User: A tyrosine sits on a helix in the site I am looking at, on a rhodanese domain-containing protein. How does my nanobody meet it?

The target sequence: MLPLITRDELRDGLETGTLVAVDTMPTAYYEKEHLPGAVNIPGFPYEQAAGSTDRHAPVVLPDRSADIVVYCANAPCRNSEFVGARLIELGYPNVRKYREGIEDWVAAGLPTVAAP

The starting nanobody: EVQLVESGGGLVQPGGSLRLSCAASGFTISEDFMSWVRQAPGKGLEWIGRIEFLGSTLYNPSLKSLVTISRDNSKNTLYLQMNSLRAEDTATYYCATGGYGGYISKDGYWGQGTTVTVSS

Expert: That is target Tyr29, numbering each chain sequentially rather than by an antibody scheme. Binder Phe33 rests against it, while binder Phe53 and Tyr100 cover neighbouring patches. All structures and binding effects here are computed, not measured. Each candidate mutates the best binder so far, called the reference, and is compared with it.

User: What about Phe33Leu with Leu54Ile? Phe33, in CDR1, touches target Tyr29, and Leu54, in CDR2, touches target Phe44 and Cys77.

Expert: The pair is predicted to bind worse, and no reliable pose emerges. Both positions stay hydrophobic, so shape may matter, but either mutation could be responsible.

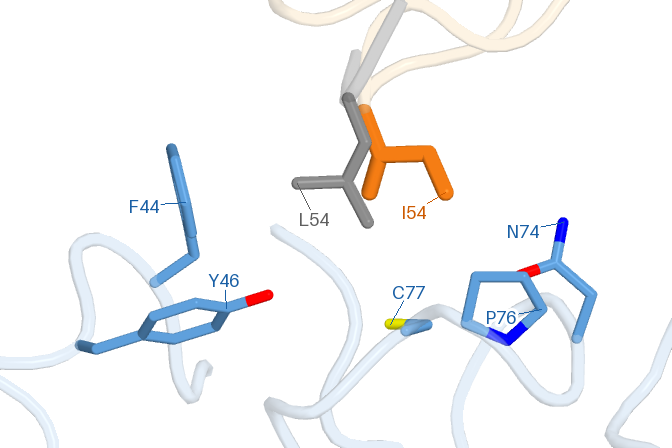
Leu54Ile overlaid on the reference pose near target Phe44 and Cys77, with the old side chain gray, the new one orange and target residues blue. The close-ups each come from a single predicted structure, whose polar contacts are dashed; the text counts only contacts that most of the models share.

User: And Phe33Ser alone, replacing the ring against target Tyr29?

Expert: The calculation disfavors it and cannot place the binder with confidence. A small polar serine probably cannot replace the packing between two aromatic rings.

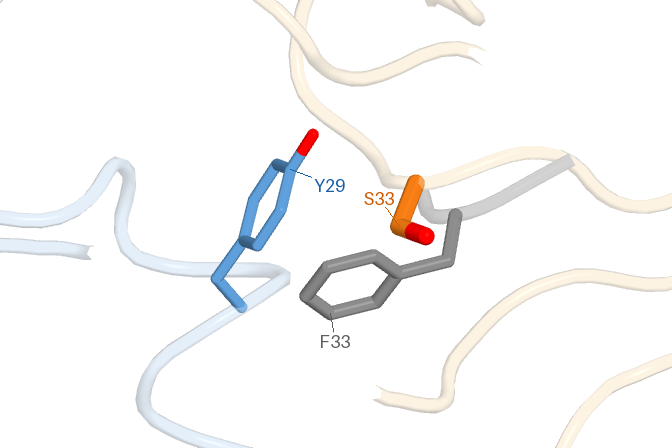
Phe33Ser beside target Tyr29.

User: Consider Phe53Leu with Tyr100Phe. Phe53 contacts target Met25, Pro26, Tyr29, Phe44 and Asn79; Tyr100, in CDR3, contacts target Met25, Glu33, Ala73, Ile102 and Glu103.

Expert: Predicted binding is worse, with an uncertain pose. The cost could come from losing the ring at 53, the hydroxyl at 100, or both.

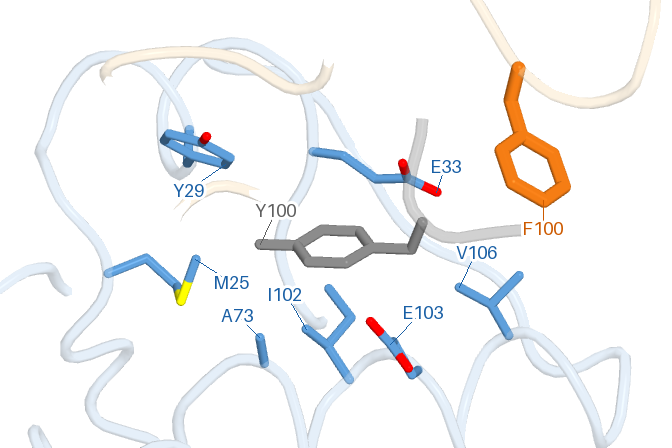
Tyr100Phe overlaid on the reference pose among target Met25, Glu33, Ile102 and Glu103.

User: How does Ser30Pro with Phe33His fare? Both original residues meet target Tyr29, Ser30 through a backbone hydrogen bond.

Expert: This candidate is disfavored by the calculation, and its contacts are unresolved. Proline may constrain CDR1, and histidine is more polar than phenylalanine, but their effects cannot be separated.

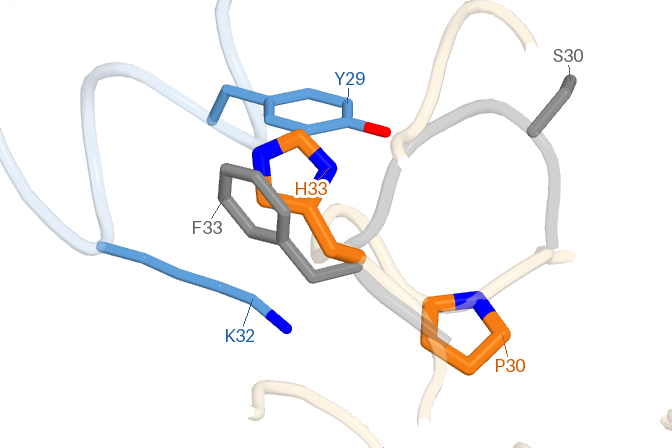
Ser30Pro and Phe33His overlaid on the reference pose near target Tyr29 and Lys32.

User: What if Leu54Asp puts a charge where leucine touches target Phe44 and Cys77?

Expert: It is predicted to bind better and becomes the reference. Asp54 keeps only the Phe44 contact. Binder Glu31 now reaches target Ala28 and binder Tyr100 reaches target Val106, while binder Tyr103 loses its hydrogen bond to target Glu33. The gain may reflect a resettling of the binder, since the new charge has no evident partner.

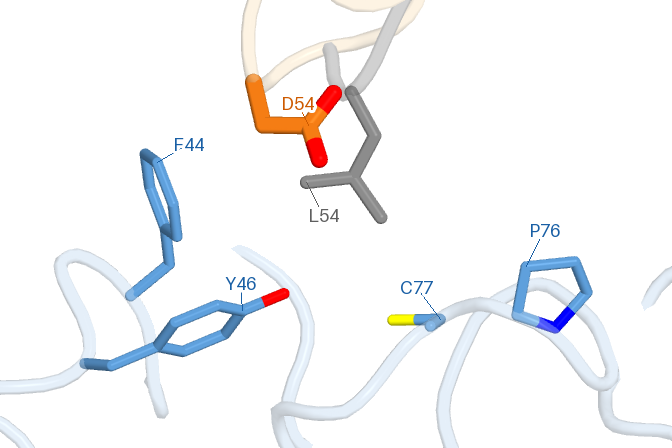
Leu54Asp near target Phe44, Tyr46, Pro76 and Cys77.

User: Take Asp32Tyr, Glu52Asp, Gly55Asp and Lys106Arg together. Asp32 has a salt bridge to target Lys32 and a backbone hydrogen bond to target Tyr29. Glu52 lies near target Glu103, and the other two lack steady contacts.

Expert: The calculation favors this set, so all four join the reference. Tyr32 trades the old contacts for packing against target Tyr29, and Asp52 hydrogen-bonds to target Asn74; Asp55 and Arg106 have no steady partner. Binder Phe33 adds target Met25, Ala73 and a backbone hydrogen bond to Tyr29, while binder Ser30, Glu31 and Phe53 each lose a contact. Less repulsion from target Glu103 may contribute, though this candidate isolates no single cause.

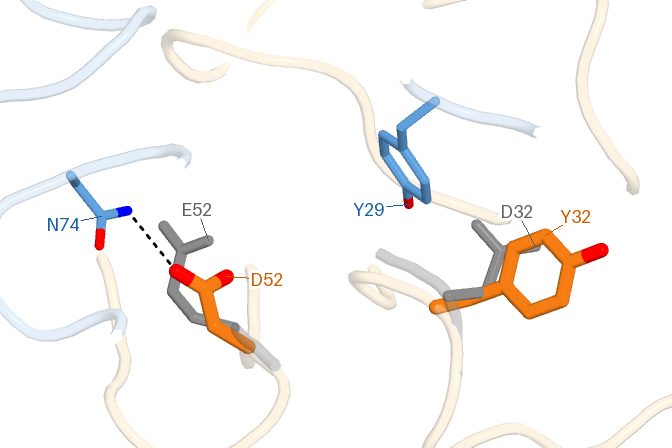
Asp32Tyr and Glu52Asp near target Tyr29 and Asn74, with the old binder overlaid on the new pose.

User: What does Asp107Ile do in CDR3, where the aspartate only grazes target Lys32?

Expert: Binding is predicted to be worse. Ile107 holds no steady contact, although binder Phe53 gains target Asn79 and binder Arg106 forms a salt bridge with target Glu33. Those gains do not explain the result; losing a weak attraction to Lys32 might.

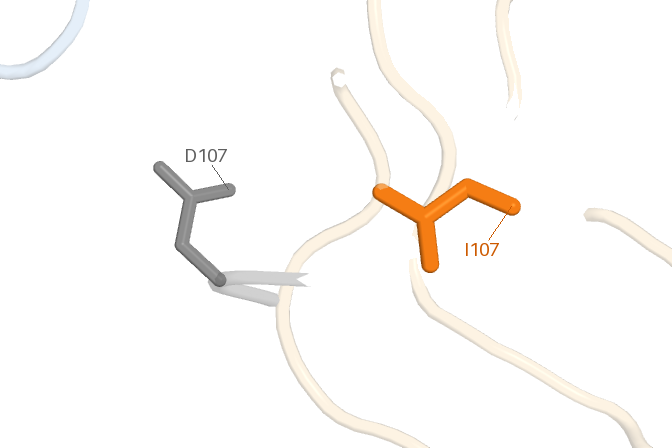
Asp107Ile, with the old binder overlaid on the new pose.

User: And Asp52Glu, lengthening the side chain that hydrogen-bonds to target Asn74?

Expert: The reversal is disfavored by the calculation. Glu52 keeps the bond but again brings its negative charge near target Glu103, suggesting that the shorter acid gets the bond with less repulsion.

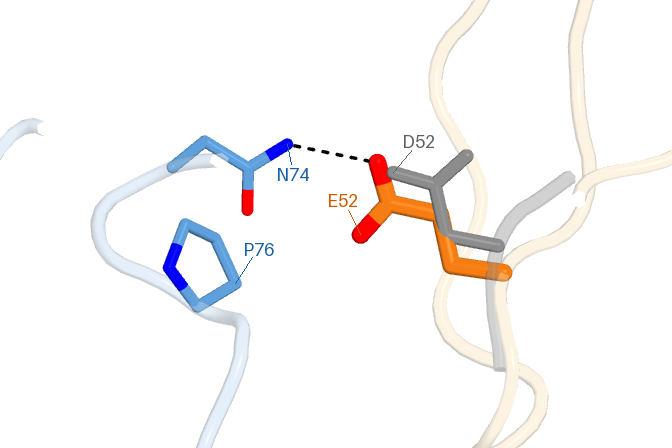
Asp52Glu beside target Asn74 and Pro76.

User: How about Tyr32Val with Tyr100Arg? Both tyrosines touch target Tyr29, and Tyr100 also covers the patch around target Ile102.

Expert: They are predicted to bind far worse, without a dependable pose. Removing two rings and putting a charge on a partly hydrophobic patch are both plausible causes.

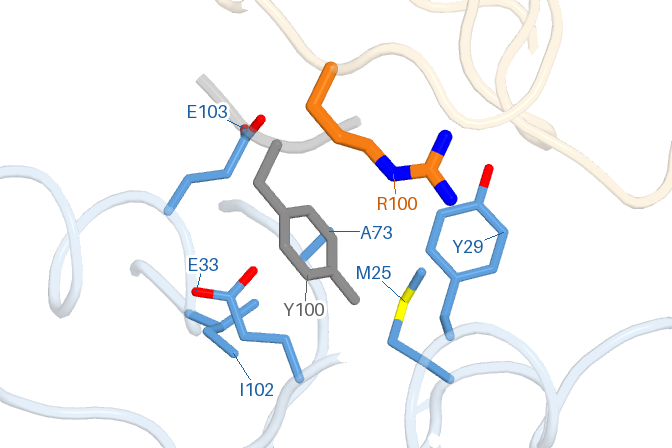
Tyr100Arg overlaid on the reference pose among target Met25, Tyr29, Glu33 and Ile102.

User: What of Glu31Val with Gly98Trp? Glu31 brushes target Pro26 and Tyr29, and Gly98, in CDR3, makes a backbone hydrogen bond to that tyrosine.

Expert: The calculation strongly disfavors them. Val31 packs against target Pro26, and Trp98 keeps the bond while reaching target Glu103. However, binder Phe33 loses its packing with target Met25 and Tyr29, and binder Asp52 loses target Asn74. The added bulk may displace more useful contacts.

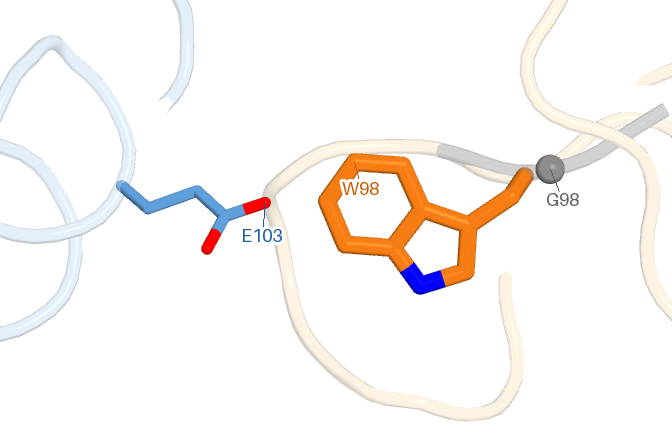
Gly98Trp beside target Glu103.

User: Suppose Asp52Asn, Phe53Tyr, Asp54Leu and Asp107Glu come together. Asp52 bonds to target Asn74, and Phe53 covers target Met25, Pro26 and Phe44. Asp54 skims target Tyr46 and Pro76, as Asp107 does target Lys32.

Expert: Far worse binding is predicted, and the pose is unclear. A hydroxyl may fit poorly in the hydrophobic patch around binder position 53, but any of the four could contribute.

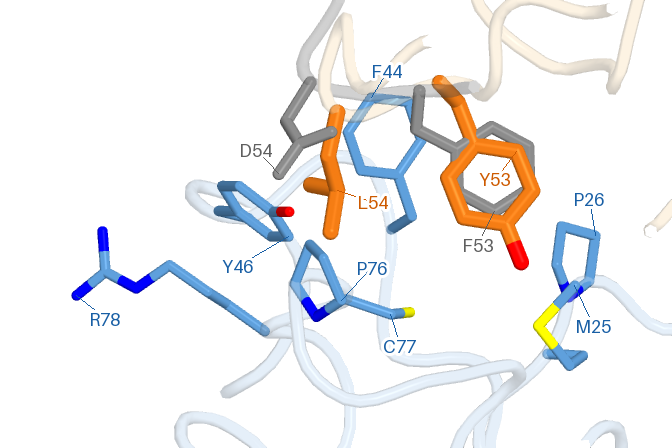
Phe53Tyr and Asp54Leu overlaid on the reference pose near target Met25, Pro26, Phe44 and Tyr46.

User: And Phe53Ile, on that same patch, with Ser56Asp, where serine lightly touches target Pro76?

Expert: This pair is heavily disfavored by the calculation, with no trustworthy pose. Branched isoleucine may not cover the surface as a flat ring does, and the extra CDR2 charge could also matter.

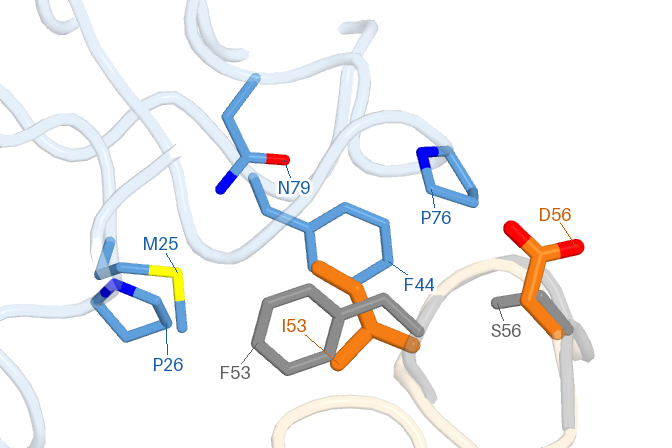
Phe53Ile and Ser56Asp overlaid on the reference pose near target Met25, Phe44 and Pro76.

User: What happens with Tyr100Ile alone? The tyrosine spans target Met25, Tyr29, Glu33, Ala73, Ile102 and Glu103.

Expert: It is predicted to bind worse. Ile100 keeps target Tyr29, Ile102 and Glu103 but misses the rest, while binder Phe53 gains target Cys77 and Asn79. This patch seems to need tyrosine's reach.

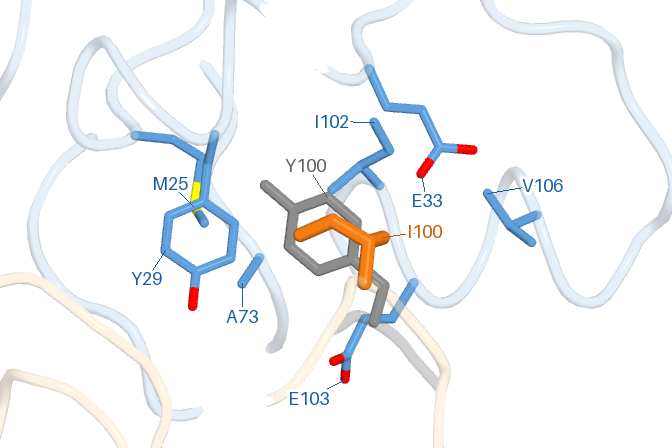
Tyr100Ile among target Met25, Tyr29, Glu33, Ala73, Ile102 and Glu103.

User: What about Phe53Ile with Arg106Pro? Phe53 lies against target Met25, Pro26 and Phe44, while Arg106 has no steady partner.

Expert: Predicted binding is far worse, and the binder has no clear placement. Proline could distort CDR3, though the recurrence of Phe53Ile casts suspicion on the lost ring.

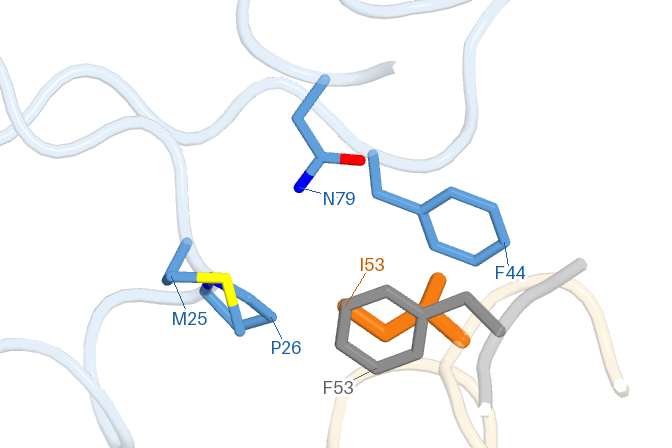
Phe53Ile near target Met25, Pro26, Phe44 and Asn79.

User: And Asp107Glu, keeping the charge that grazes target Lys32?

Expert: The calculation disfavors it. Glu107 makes no lasting contact, so charge alone appears insufficient here; the contacts explain little more.

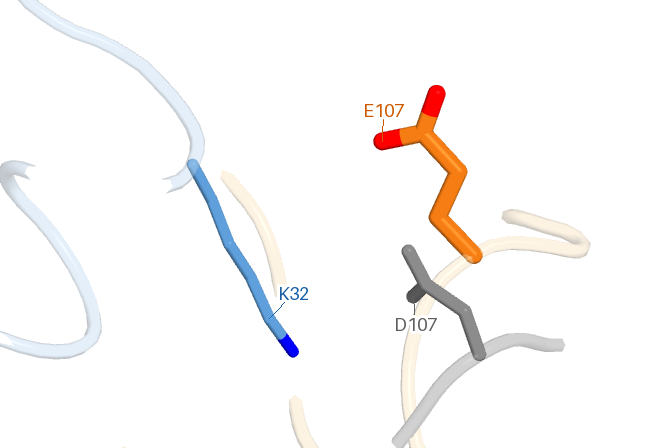
Asp107Glu near target Lys32.

User: How does Ser30Phe with Gly98Met do? Ser30 just reaches target Phe44, and Gly98 has its backbone bond to target Tyr29.

Expert: This candidate is predicted to bind far worse. Yet Phe30 packs against target Phe44, Met98 keeps the bond, and binder Phe53 gains target Cys77. The contacts do not account for the loss, though position 98 may have little room for a side chain.

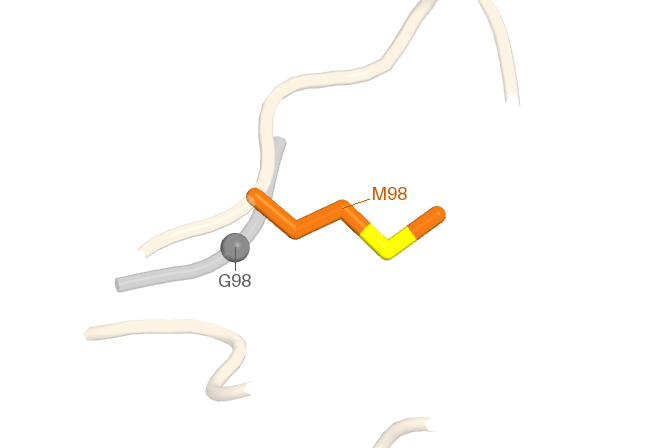
Gly98Met in the binder.

User: Consider Phe33Ile with Asp52Trp. Phe33 sits against target Met25, Tyr29 and Ala73, and Asp52 bonds to target Asn74.

Expert: The pair is strongly disfavored by the calculation and yields no reliable pose. Lost aromatic packing, a bulky ring replacing a small polar group, or both could be responsible.

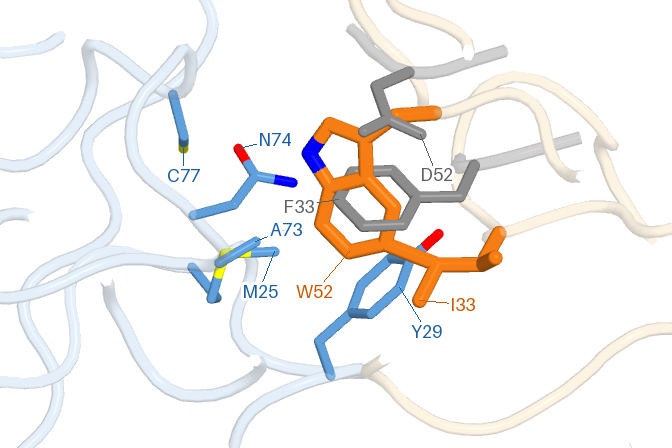
Phe33Ile and Asp52Trp near target Met25, Tyr29, Ala73 and Asn74.

User: What about Ile29Phe with Asp107Ile? Binder Ile29, in CDR1, has no steady target contact, and Asp107 grazes target Lys32.

Expert: Together they are predicted to bind far better and become the reference. Neither new side chain steadily touches the target, but binder Phe53 gains target Cys77 and Asn79, and binder Arg106 forms a salt bridge with target Glu33. Asp107Ile alone is disfavored despite similar gains, so Phe29 makes the difference in this setting, perhaps by supporting the loops from within. Whether it needs Ile107 is unknown.

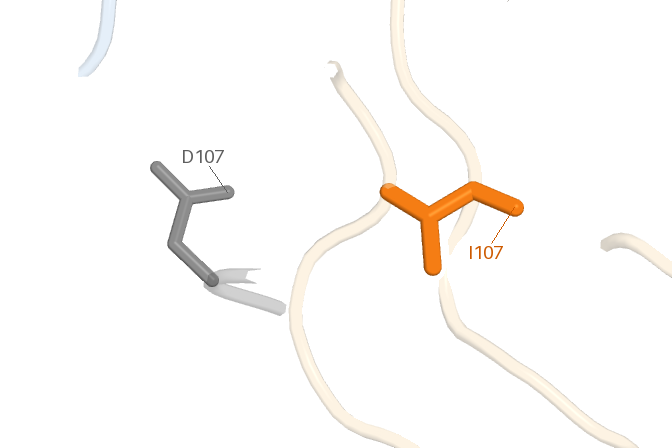
Asp107Ile, with the old binder overlaid on the new pose.

User: Which design is best overall?

Expert: That one, predicted to bind far better than the start and with a confidently modelled interface. It carries Ile29Phe, Asp32Tyr, Glu52Asp, Leu54Asp, Gly55Asp, Lys106Arg and Asp107Ile.

Its sequence: EVQLVESGGGLVQPGGSLRLSCAASGFTFSEYFMSWVRQAPGKGLEWIGRIDFDDSTLYNPSLKSLVTISRDNSKNTLYLQMNSLRAEDTATYYCATGGYGGYISRIGYWGQGTTVTVSS

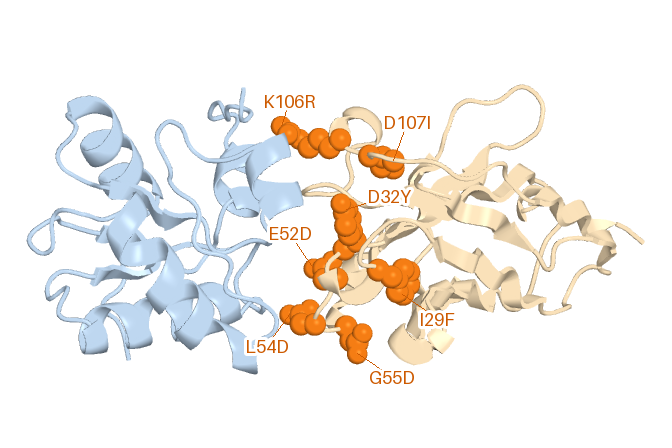
The final complex, with the target pale blue, the binder pale orange and the mutated side chains as orange spheres.

User: So what does this target want from a binder?

Expert: The predictions favor an aromatic core: binder Tyr32, Phe33 and Tyr100 around target Tyr29, with Tyr100 extending to target Ile102, and binder Phe53 across target Met25, Pro26 and Phe44. Polar contacts surround it. The short binder Asp52 bonds to target Asn74, binder Arg50 and Arg106 pair with target Glu103 and Glu33, and binder Gly98 and Gly101 make backbone bonds to target Tyr29 and Glu103, respectively. Binder Asp54 and the combination of Phe29 with Ile107 are also favored, probably through indirect effects.

The predictions argue against lengthening the acid at binder position 52, giving up the rings at 33, 53 or 100, and adding bulk at 98, although the evidence for 53 and 98 comes only from combined mutations.